Engineer: The target is a YdhG-like domain-containing protein from Mucilaginibacter, possibly just one domain of it.

Target sequence: MRTPKNVEEYYSWFPQEAQDAMDDVKRTIYEVMPDAEESISYAIPTYKYKGLLAHFAAYEKHIGLYPGSEAIVVFAEDIAANKFKSAKGSIQFPLNKPMPLDLVRKIVEYRLQENLKAPKKSK

Starting binder: EIPSKEEIANIAEYERLRKIPPKKFTDKQKKKLRNVFRRLLAIMKKGKATRKAVMVFYKVRELFPKYNIALEDLEKDQ

This is the structural model for those sequences.
């Protein structure tokens, strides 16, 4: 067995509800940065522009967003106000609730601004 | 399917590590868990992972929040 070749193959492993939720997150990433580079890293969907914007993954009952540890600290109040579970470098969005697309947008915008300050090679 | 020697070793390490309470989980043990993740990922990238190894790989990633490990921590130690 192998890692998924691409995001389309990754999606095919999950029920439609999870695919729709991941599409909402992906669309929001592209709304912030249309030129974001899509790939698979750590066996999950990965989006970069001059550095990491976010990874996301589907789980049985939630979507995990992985925008890096700094974003979790910066958005700690918004995360707590929405009662999402979070940990170092990750946030969990339950599938039985609407995806918090305004929060996703703010997080990805933050990552983009940070990447623009210290332009490194994008992968 | 028969797991490789490397897969057996990493699965066994996962089983030992996951039993340690988060309060007692040391930085050395975090490094070991990151290494289990990396080694299983490398086997999966080669297309040779058994179903058990793939299952353990995903369980290891699910443990990262419990042990205060972020995905970017995987860039450490290399």
């Amino acid at each position: 067995m192998r890692t998924p070749k691409n995001v389309e193959e990754y999606y095919s492993w999950f029920p439609q509800e999870a695919q729709d939720a991941m599409d909402d997150v992906k669309r929001t990433i592209y709304e912030v940065m249309p030129d974001a580079e899509e790939s698979i890293s750590y066996a999950i969907p990965t989006y970069k522009y001059k550095g990491l914007l976010a990874h996301f993954a589907a789980y049985e009952k939630h979507i995990g967003l992985y925008p890096g540890s700094e974003a979790i600290v910066v958005f700690a109040e918004d995360i707590a106000a929405n009662k999402f579970k979070s940990a170092k470098g990750s946030i969990q969005f339950p599938l039985n609730k609407p995806m918090p697309l305004d929060l996703v947008r703010k997080i990805v915008e933050y990552r983009l601004q940070e990447n623009l300050k210290a332009p490194k090679k994008s992968k | 399917e028969i797991p490789s020697k490397e897969e057996i070793a990493n699965i066994a390490e996962y089983e030992r590590l996951r039993k340690i309470p988060p309060k007692k989980f040391t930085d050395k043990q975090k490094k070991k868990l990151r290494n289990v993740f990396r080694r299983l990922l490398a086997i999966m990238k080669k297309g040779k992972a058994t179903r058990k190894a793939v299952m353990v790989f995903y369980k290891v990633r699910e443990l990262f929040p419990k042990y205060n490990i972020a995905l970017e921590d995987l860039e450490k130690d290399q």

Where does the binder sit?

Analyst: Across the target's N-terminus, its loops around Y42, Y59 and K88, and strand residues including H55 and Y66. All structures and binding outcomes here are computational estimates, and none has been measured.

Engineer: Each mutant is built on and compared with the template, the best design so far. What about L74V/E75K? On binder helix 4, L74 rests against the target's Y42 and E75 hydrogen-bonds to it.

Analyst: It is predicted to bind far worse. V74 still meets that tyrosine, but K75 only grazes it. Either the shorter hydrophobic side chain or the lost hydrogen bond could be responsible.

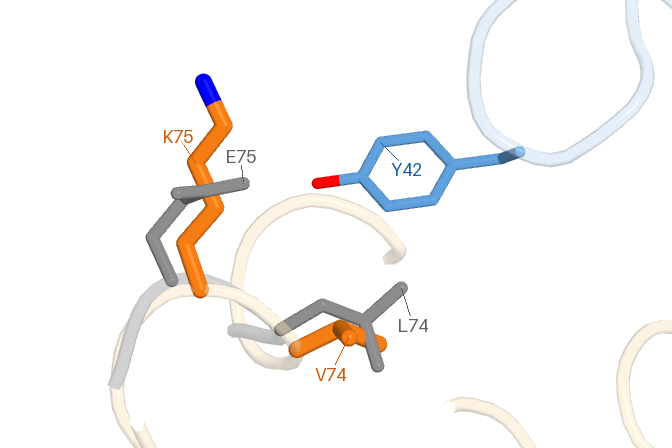
L74V/E75K beside the target's Y42, with old side chains gray, new ones orange and target residues blue. Here and below, any dashes link polar atoms that lie close in one sampled model; some don't hold up in repeat predictions, and the text doesn't count them.

Engineer: And M44K/F57L? M44, on binder helix 2, touches the target's T3, and F57, on helix 3, the target's A43.

Analyst: That is a poorer predicted binder. K44 finds no steady partner and L57 hardly reaches the alanine. Binder R61 picks up the target's I44, but A49, R51 and V54 all lose the target's M1, suggesting a loosened hold on the N-terminus.

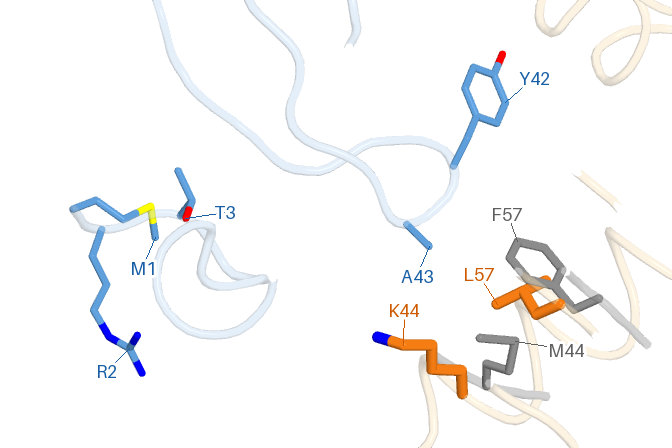
M44K/F57L with the target's M1, T3, Y42 and A43.

Engineer: How about A49K/Y58F? The binder's loop residue A49 makes a backbone hydrogen bond with the target's M1, while Y58, on helix 3, skims the target's W13 and A43.

Analyst: It comes out behind in the prediction. K49 contacts and hydrogen-bonds to the target's M1, and F58 settles against its W13. However, binder M44, R51 and V54 lose their N-terminal contacts, which may outweigh those gains.

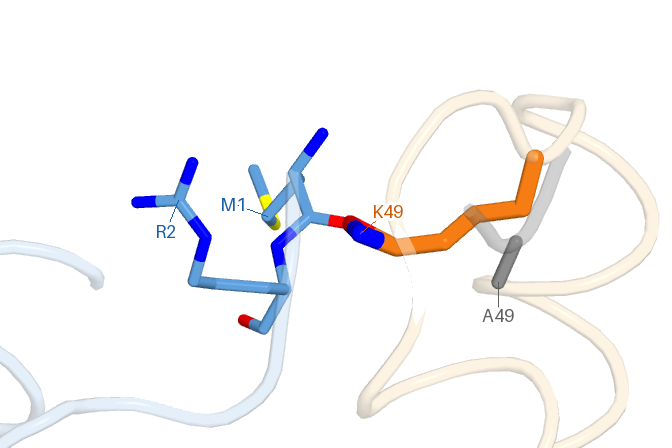
A49K with the target's M1 and R2.

Engineer: What does L41F/R61K do? L41, on binder helix 2, leans on the target's Y42. R61, on helix 3, hydrogen-bonds to that residue's backbone and to the target's Y59.

Analyst: It is expected to reduce affinity sharply. F41 adds the target's T3, and binder Y58 gains its A43. K61 keeps the backbone bond and touches the target's I44, but loses Y59. That loss or the phenylalanine's bulk may matter, though the contacts hardly explain so large a drop.

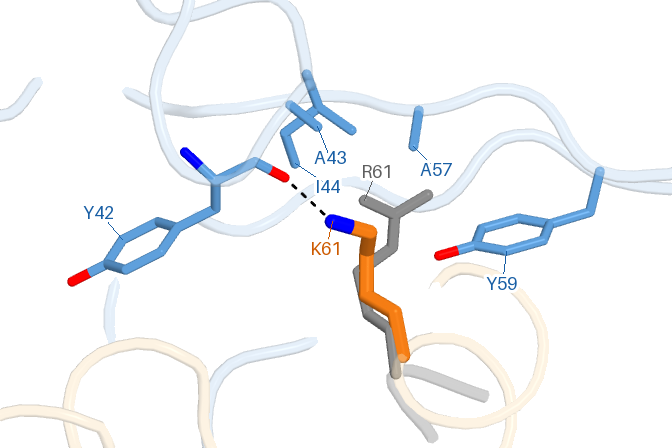
R61K with the target's Y42, I44 and Y59.

Engineer: Take N68G/D73E. The binder's loop residue N68 lies against the target's K88, and D73, on helix 4, forms a salt bridge with it.

Analyst: The pair is predicted to be very damaging. The model cannot place this binder with confidence, so its contacts are unknown. Glycine might loosen the loop, or the longer acid might misalign the bridge.

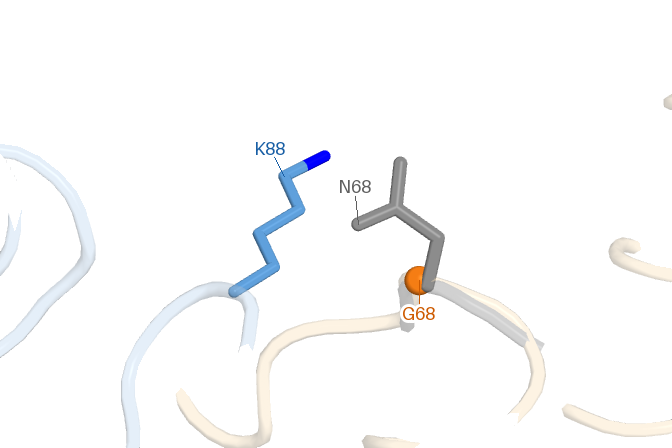
N68G near the target's K88, with the mutant laid onto the template's pose.

Engineer: What about L71Y/E72Y, on binder helix 4? L71 nestles among the target's Y42, H55 and Y66. E72 touches the target's G68 and S69, hydrogen-bonding to the serine's backbone and side chain.

Analyst: It falls far behind in the prediction. Y71 keeps the leucine's partners and adds the target's I44, but Y72 holds nothing steadily. Binder R61 also loses its backbone bond, and E62 its contact. Tyrosine probably cannot replace a carboxylate that accepts hydrogen bonds from the serine.

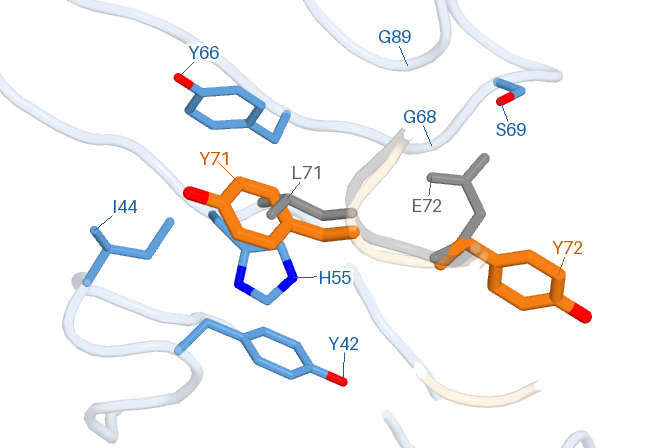
L71Y/E72Y with the target's Y42, I44, H55, Y66, G68 and S69.

Engineer: And P65D/N68D? P65, on binder helix 3, only brushes the target's A87 and S90, while N68 rests on the target's K88.

Analyst: This is a better predicted binder and becomes the template. D65 contacts the target's A87 and hydrogen-bonds to its S90, which proline's side chain cannot do. D68 stays against the lysine, where a negative charge plausibly helps. Either swap could supply the gain.

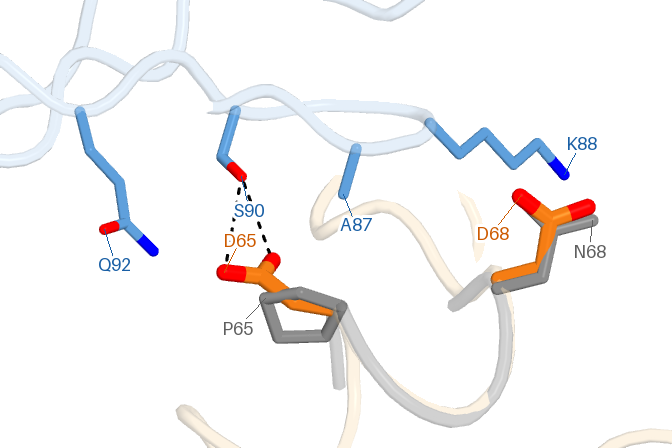
P65D/N68D with the target's A87, K88, S90 and Q92.

Engineer: What happens with R61L/E75K? Binder R61 hydrogen-bonds to the target's Y59 and Y42 backbone, and E75 to the target's Y42.

Analyst: It is expected to enhance affinity, so both swaps join the template. L61 fits against the target's I44 and Y66, while K75 again only grazes Y42. Binder F57 gains the target's Y42, and Y58 gains its Y10 and W13. Hydrophobic packing seems to repay the lost hydrogen bonds. E75K can evidently be accommodated, which casts suspicion on L74V earlier.

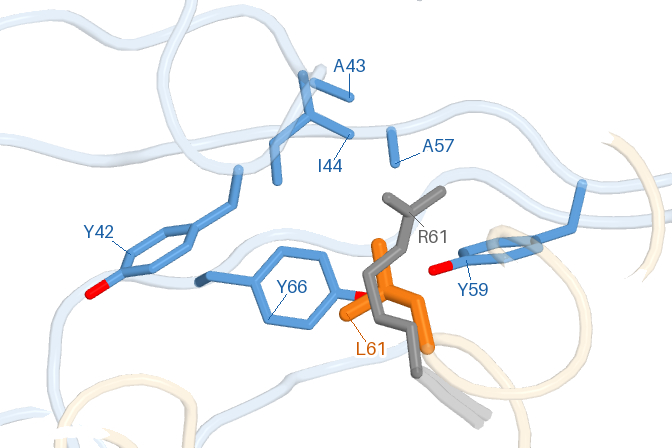
R61L with the target's Y42, I44, Y59 and Y66.

Engineer: How does L71N/E72D fare? Binder L71 sits among the target's Y42, H55 and Y66, and E72 bonds to the target's S69.

Analyst: It is predicted to bind worse. D72 preserves the glutamate's contacts. N71 hydrogen-bonds to the target's H55 and touches its Y66, but gives up Y42. A small amide probably fills this aromatic pocket less well than leucine.

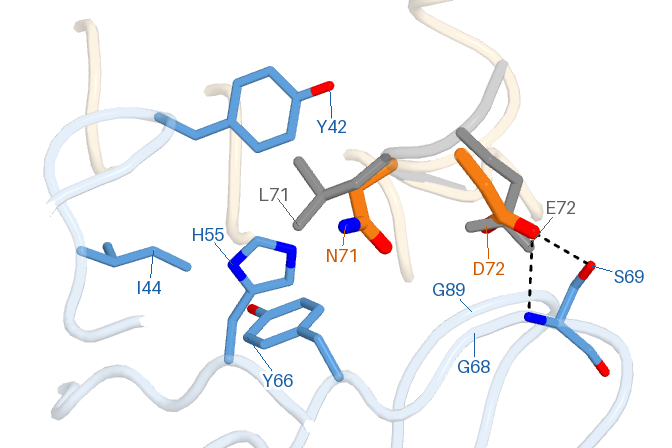
L71N/E72D with the target's Y42, H55, Y66, G68 and S69.

Engineer: Consider L61P/D65P. Binder L61 contacts the target's I44 and Y66. D65 touches the target's A87 and, in this template, hydrogen-bonds to its S90 and Q92.

Analyst: That is predicted to be damaging. P61 merely skims the target's Y59, and P65 keeps only A87. Binder F57 loses the target's Y42, and M44 loses a backbone bond to its T3. Proline at 61 removes the leucine's packing and may distort helix 3.

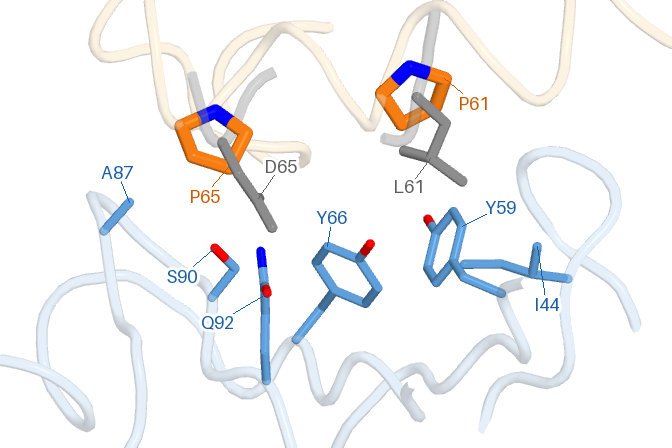
L61P/D65P with the target's I44, Y59, Y66, A87, S90 and Q92.

Engineer: What about A49Y/F57W? Binder A49 has its backbone bond to the target's M1, and F57 lies against the target's Y42 and A43.

Analyst: It is a much poorer predicted binder. Yet Y49 hydrogen-bonds to the target's backbone from M1 to T3, and W57 keeps both partners. The contacts don't explain the result, though the larger rings may strain the fit.

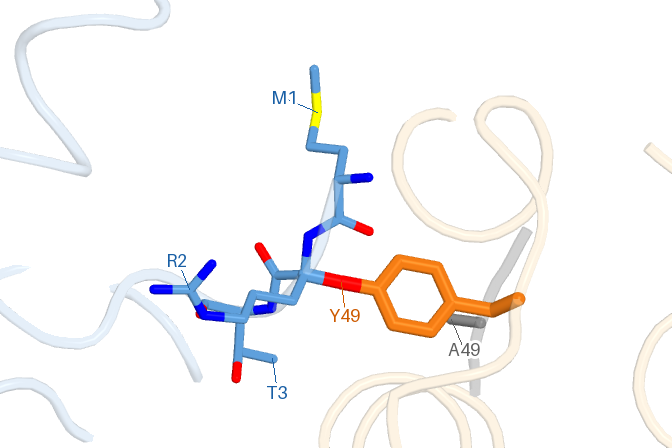
A49Y with the target's M1, R2 and T3.

Engineer: And E62G/D65P? E62, on binder helix 3, touches the target's Y59, while D65 bonds to the target's S90 and Q92.

Analyst: The pair is predicted to be tolerated, with no real change, so the template stays. Both new residues make only glancing contact. The aspartate's bonds therefore look dispensable, which points toward L61P in the double-proline mutant and hints that N68D mattered in the earlier gain.

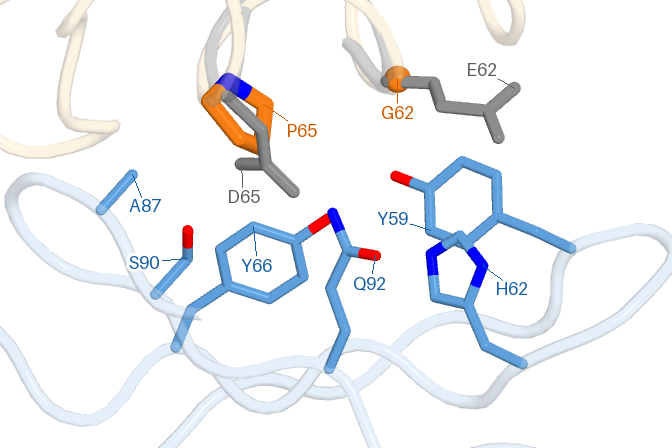
E62G/D65P with the target's Y59, S90 and Q92.

Engineer: What does F57Y/E62K do? Binder F57 contacts the target's Y42 and A43, and E62 the target's Y59.

Analyst: It comes out level in the prediction and is not kept. Y57 retains both contacts and adds a hydrogen bond to the target's Y42 backbone. K62 still touches the target's Y59, so charge seems to matter little there.

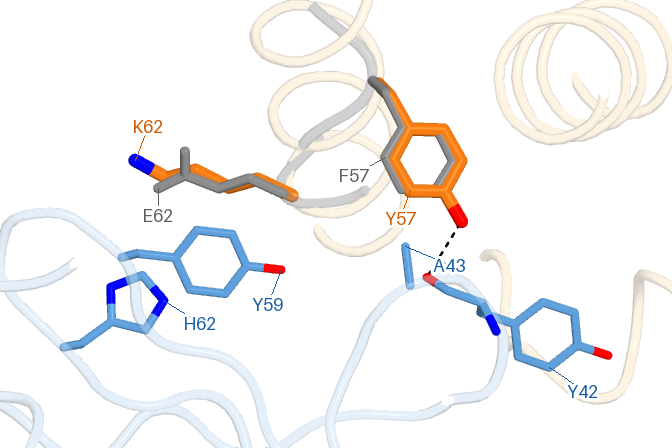
F57Y/E62K with the target's Y42, A43 and Y59.

Engineer: How about G47Q/E62M? The binder's loop residue G47 is just within reach of the target's M1 and R2, and E62 rests on the target's Y59.

Analyst: Predicted binding is about the same, leaving the template unchanged. Q47 meets the target's R2, and M62 spans its Y59 and H62. These added contacts may be too peripheral to count.

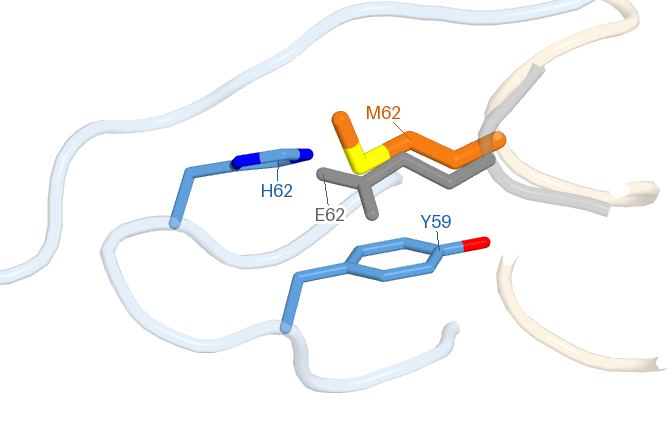
E62M with the target's Y59 and H62.

Engineer: Take F57E/L74Y. Binder F57 and L74 both touch the target's Y42, and F57 also its A43.

Analyst: Affinity is expected to fall steeply. Y74 stays against the tyrosine, but E57 has no lasting contact. A charged group likely suits that nonpolar patch poorly, although the bulkier residue at 74 could contribute.

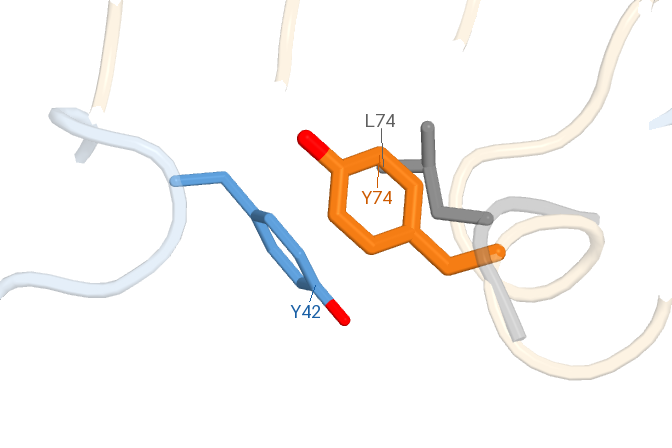
L74Y with the target's Y42.

Engineer: And G47W/A49V? Binder G47 brushes the target's M1 and R2, and A49 bonds to the target's M1 through its backbone.

Analyst: It is predicted to bind about equally well, and the template stands. W47 hardly engages the target despite its size. V49 keeps the backbone bond, which needs no particular side chain.

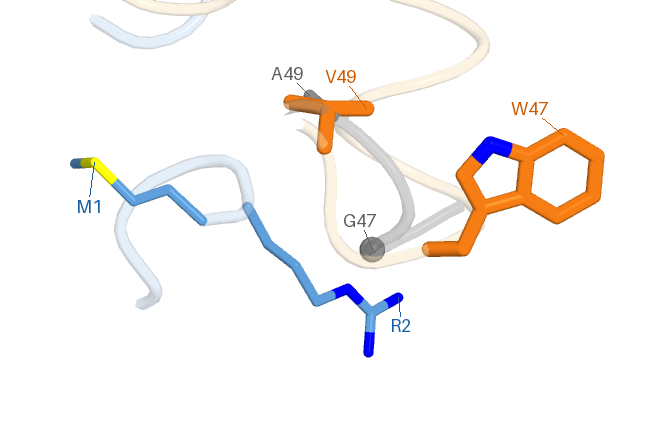
G47W/A49V with the target's M1 and R2.

Engineer: What about L61V/D65K? Binder L61 lies against the target's I44 and Y66, and D65 against its A87, with bonds to S90 and Q92.

Analyst: It is predicted to bind far worse. V61 only skims the target's Y59 and Y66. K65 hydrogen-bonds to the target's H62 and touches its Y66, A87 and Q92. Binder M44 loses its backbone bond, and Y58 loses the target's Y10. Valine is probably too short, and a lysine near the target's K88 may add to the cost.

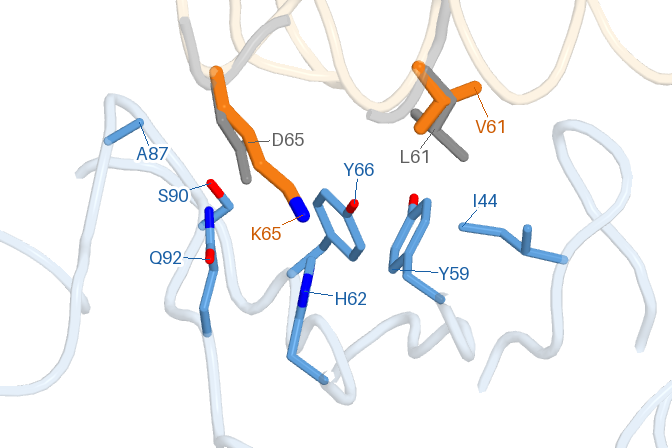
L61V/D65K with the target's I44, Y59, H62, Y66, A87 and Q92.

Engineer: How does E62A/E72W fare? Binder E62 touches the target's Y59, and E72 holds the target's G68 and S69.

Analyst: It comes out behind in the prediction. A62 keeps its contact, but W72 finds no stable partner. Since position 62 accepts varied residues, losing the bonds to the serine is the likelier cause.

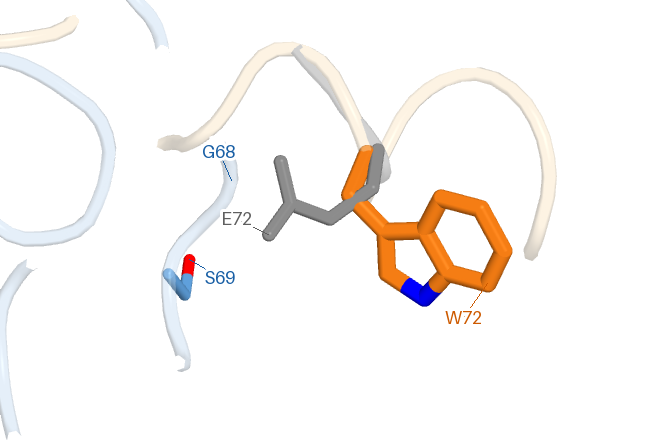
E72W with the target's G68 and S69.

Engineer: And E62Q/L71N? Binder E62 meets the target's Y59, and L71 the target's Y42, H55 and Y66.

Analyst: It is a poorer predicted binder. Q62 keeps its partner, while N71 retains only the target's Y42. Both mutants carrying L71N lose ground, suggesting that this pocket prefers leucine.

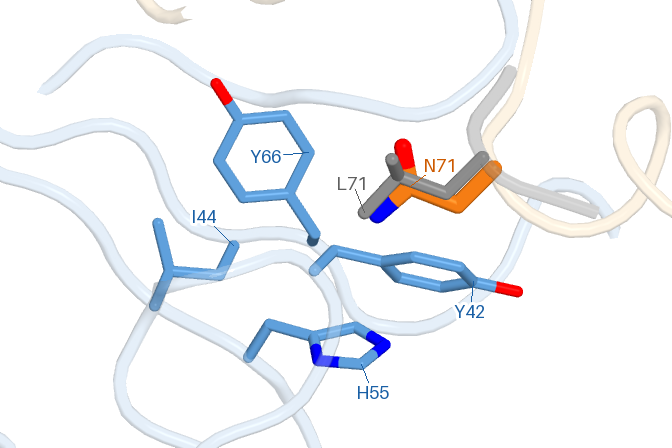
L71N with the target's Y42, H55 and Y66.

Engineer: Which design is best overall?

Analyst: The template carrying R61L/P65D/N68D/E75K. It is predicted to bind far better than the start, with a confidently modelled interface.

Final binder: EIPSKEEIANIAEYERLRKIPPKKFTDKQKKKLRNVFRRLLAIMKKGKATRKAVMVFYKVLELFDKYDIALEDLKKDQ

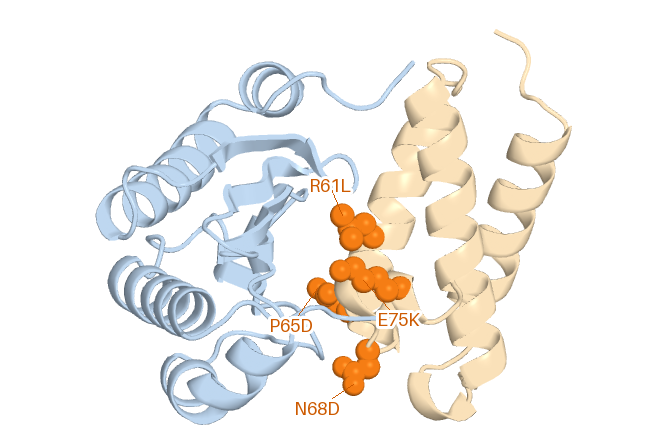
The final complex, with the target pale blue, the binder pale orange and side chains that differ from the start as orange spheres.

Engineer: So what does this target want from a binder?

Analyst: The predictions favor a hydrophobic center with acidic residues beside it, though paired swaps leave individual contributions uncertain. Binder L61 covers the target's I44 and Y66, and L71 fills the pocket of Y42, H55 and Y66. Binder F37, L41, L74 and a phenylalanine or tyrosine at 57 surround the target's Y42, while Y58 reaches its Y10 and W13.

They also favor an acid at binder position 72 for the target's S69, aspartates at 68 and 73 beside its K88, and M44 with a small residue at 49 along its N-terminus. Binder positions 47 and 62 look permissive, and 65 accepts aspartate or proline.

The swaps to avoid, going by the predictions, are valine or proline at binder position 61, asparagine at 71, aromatics at 72 and glutamate at 57. Added bulk or extra contacts alone do not bring better predicted binding.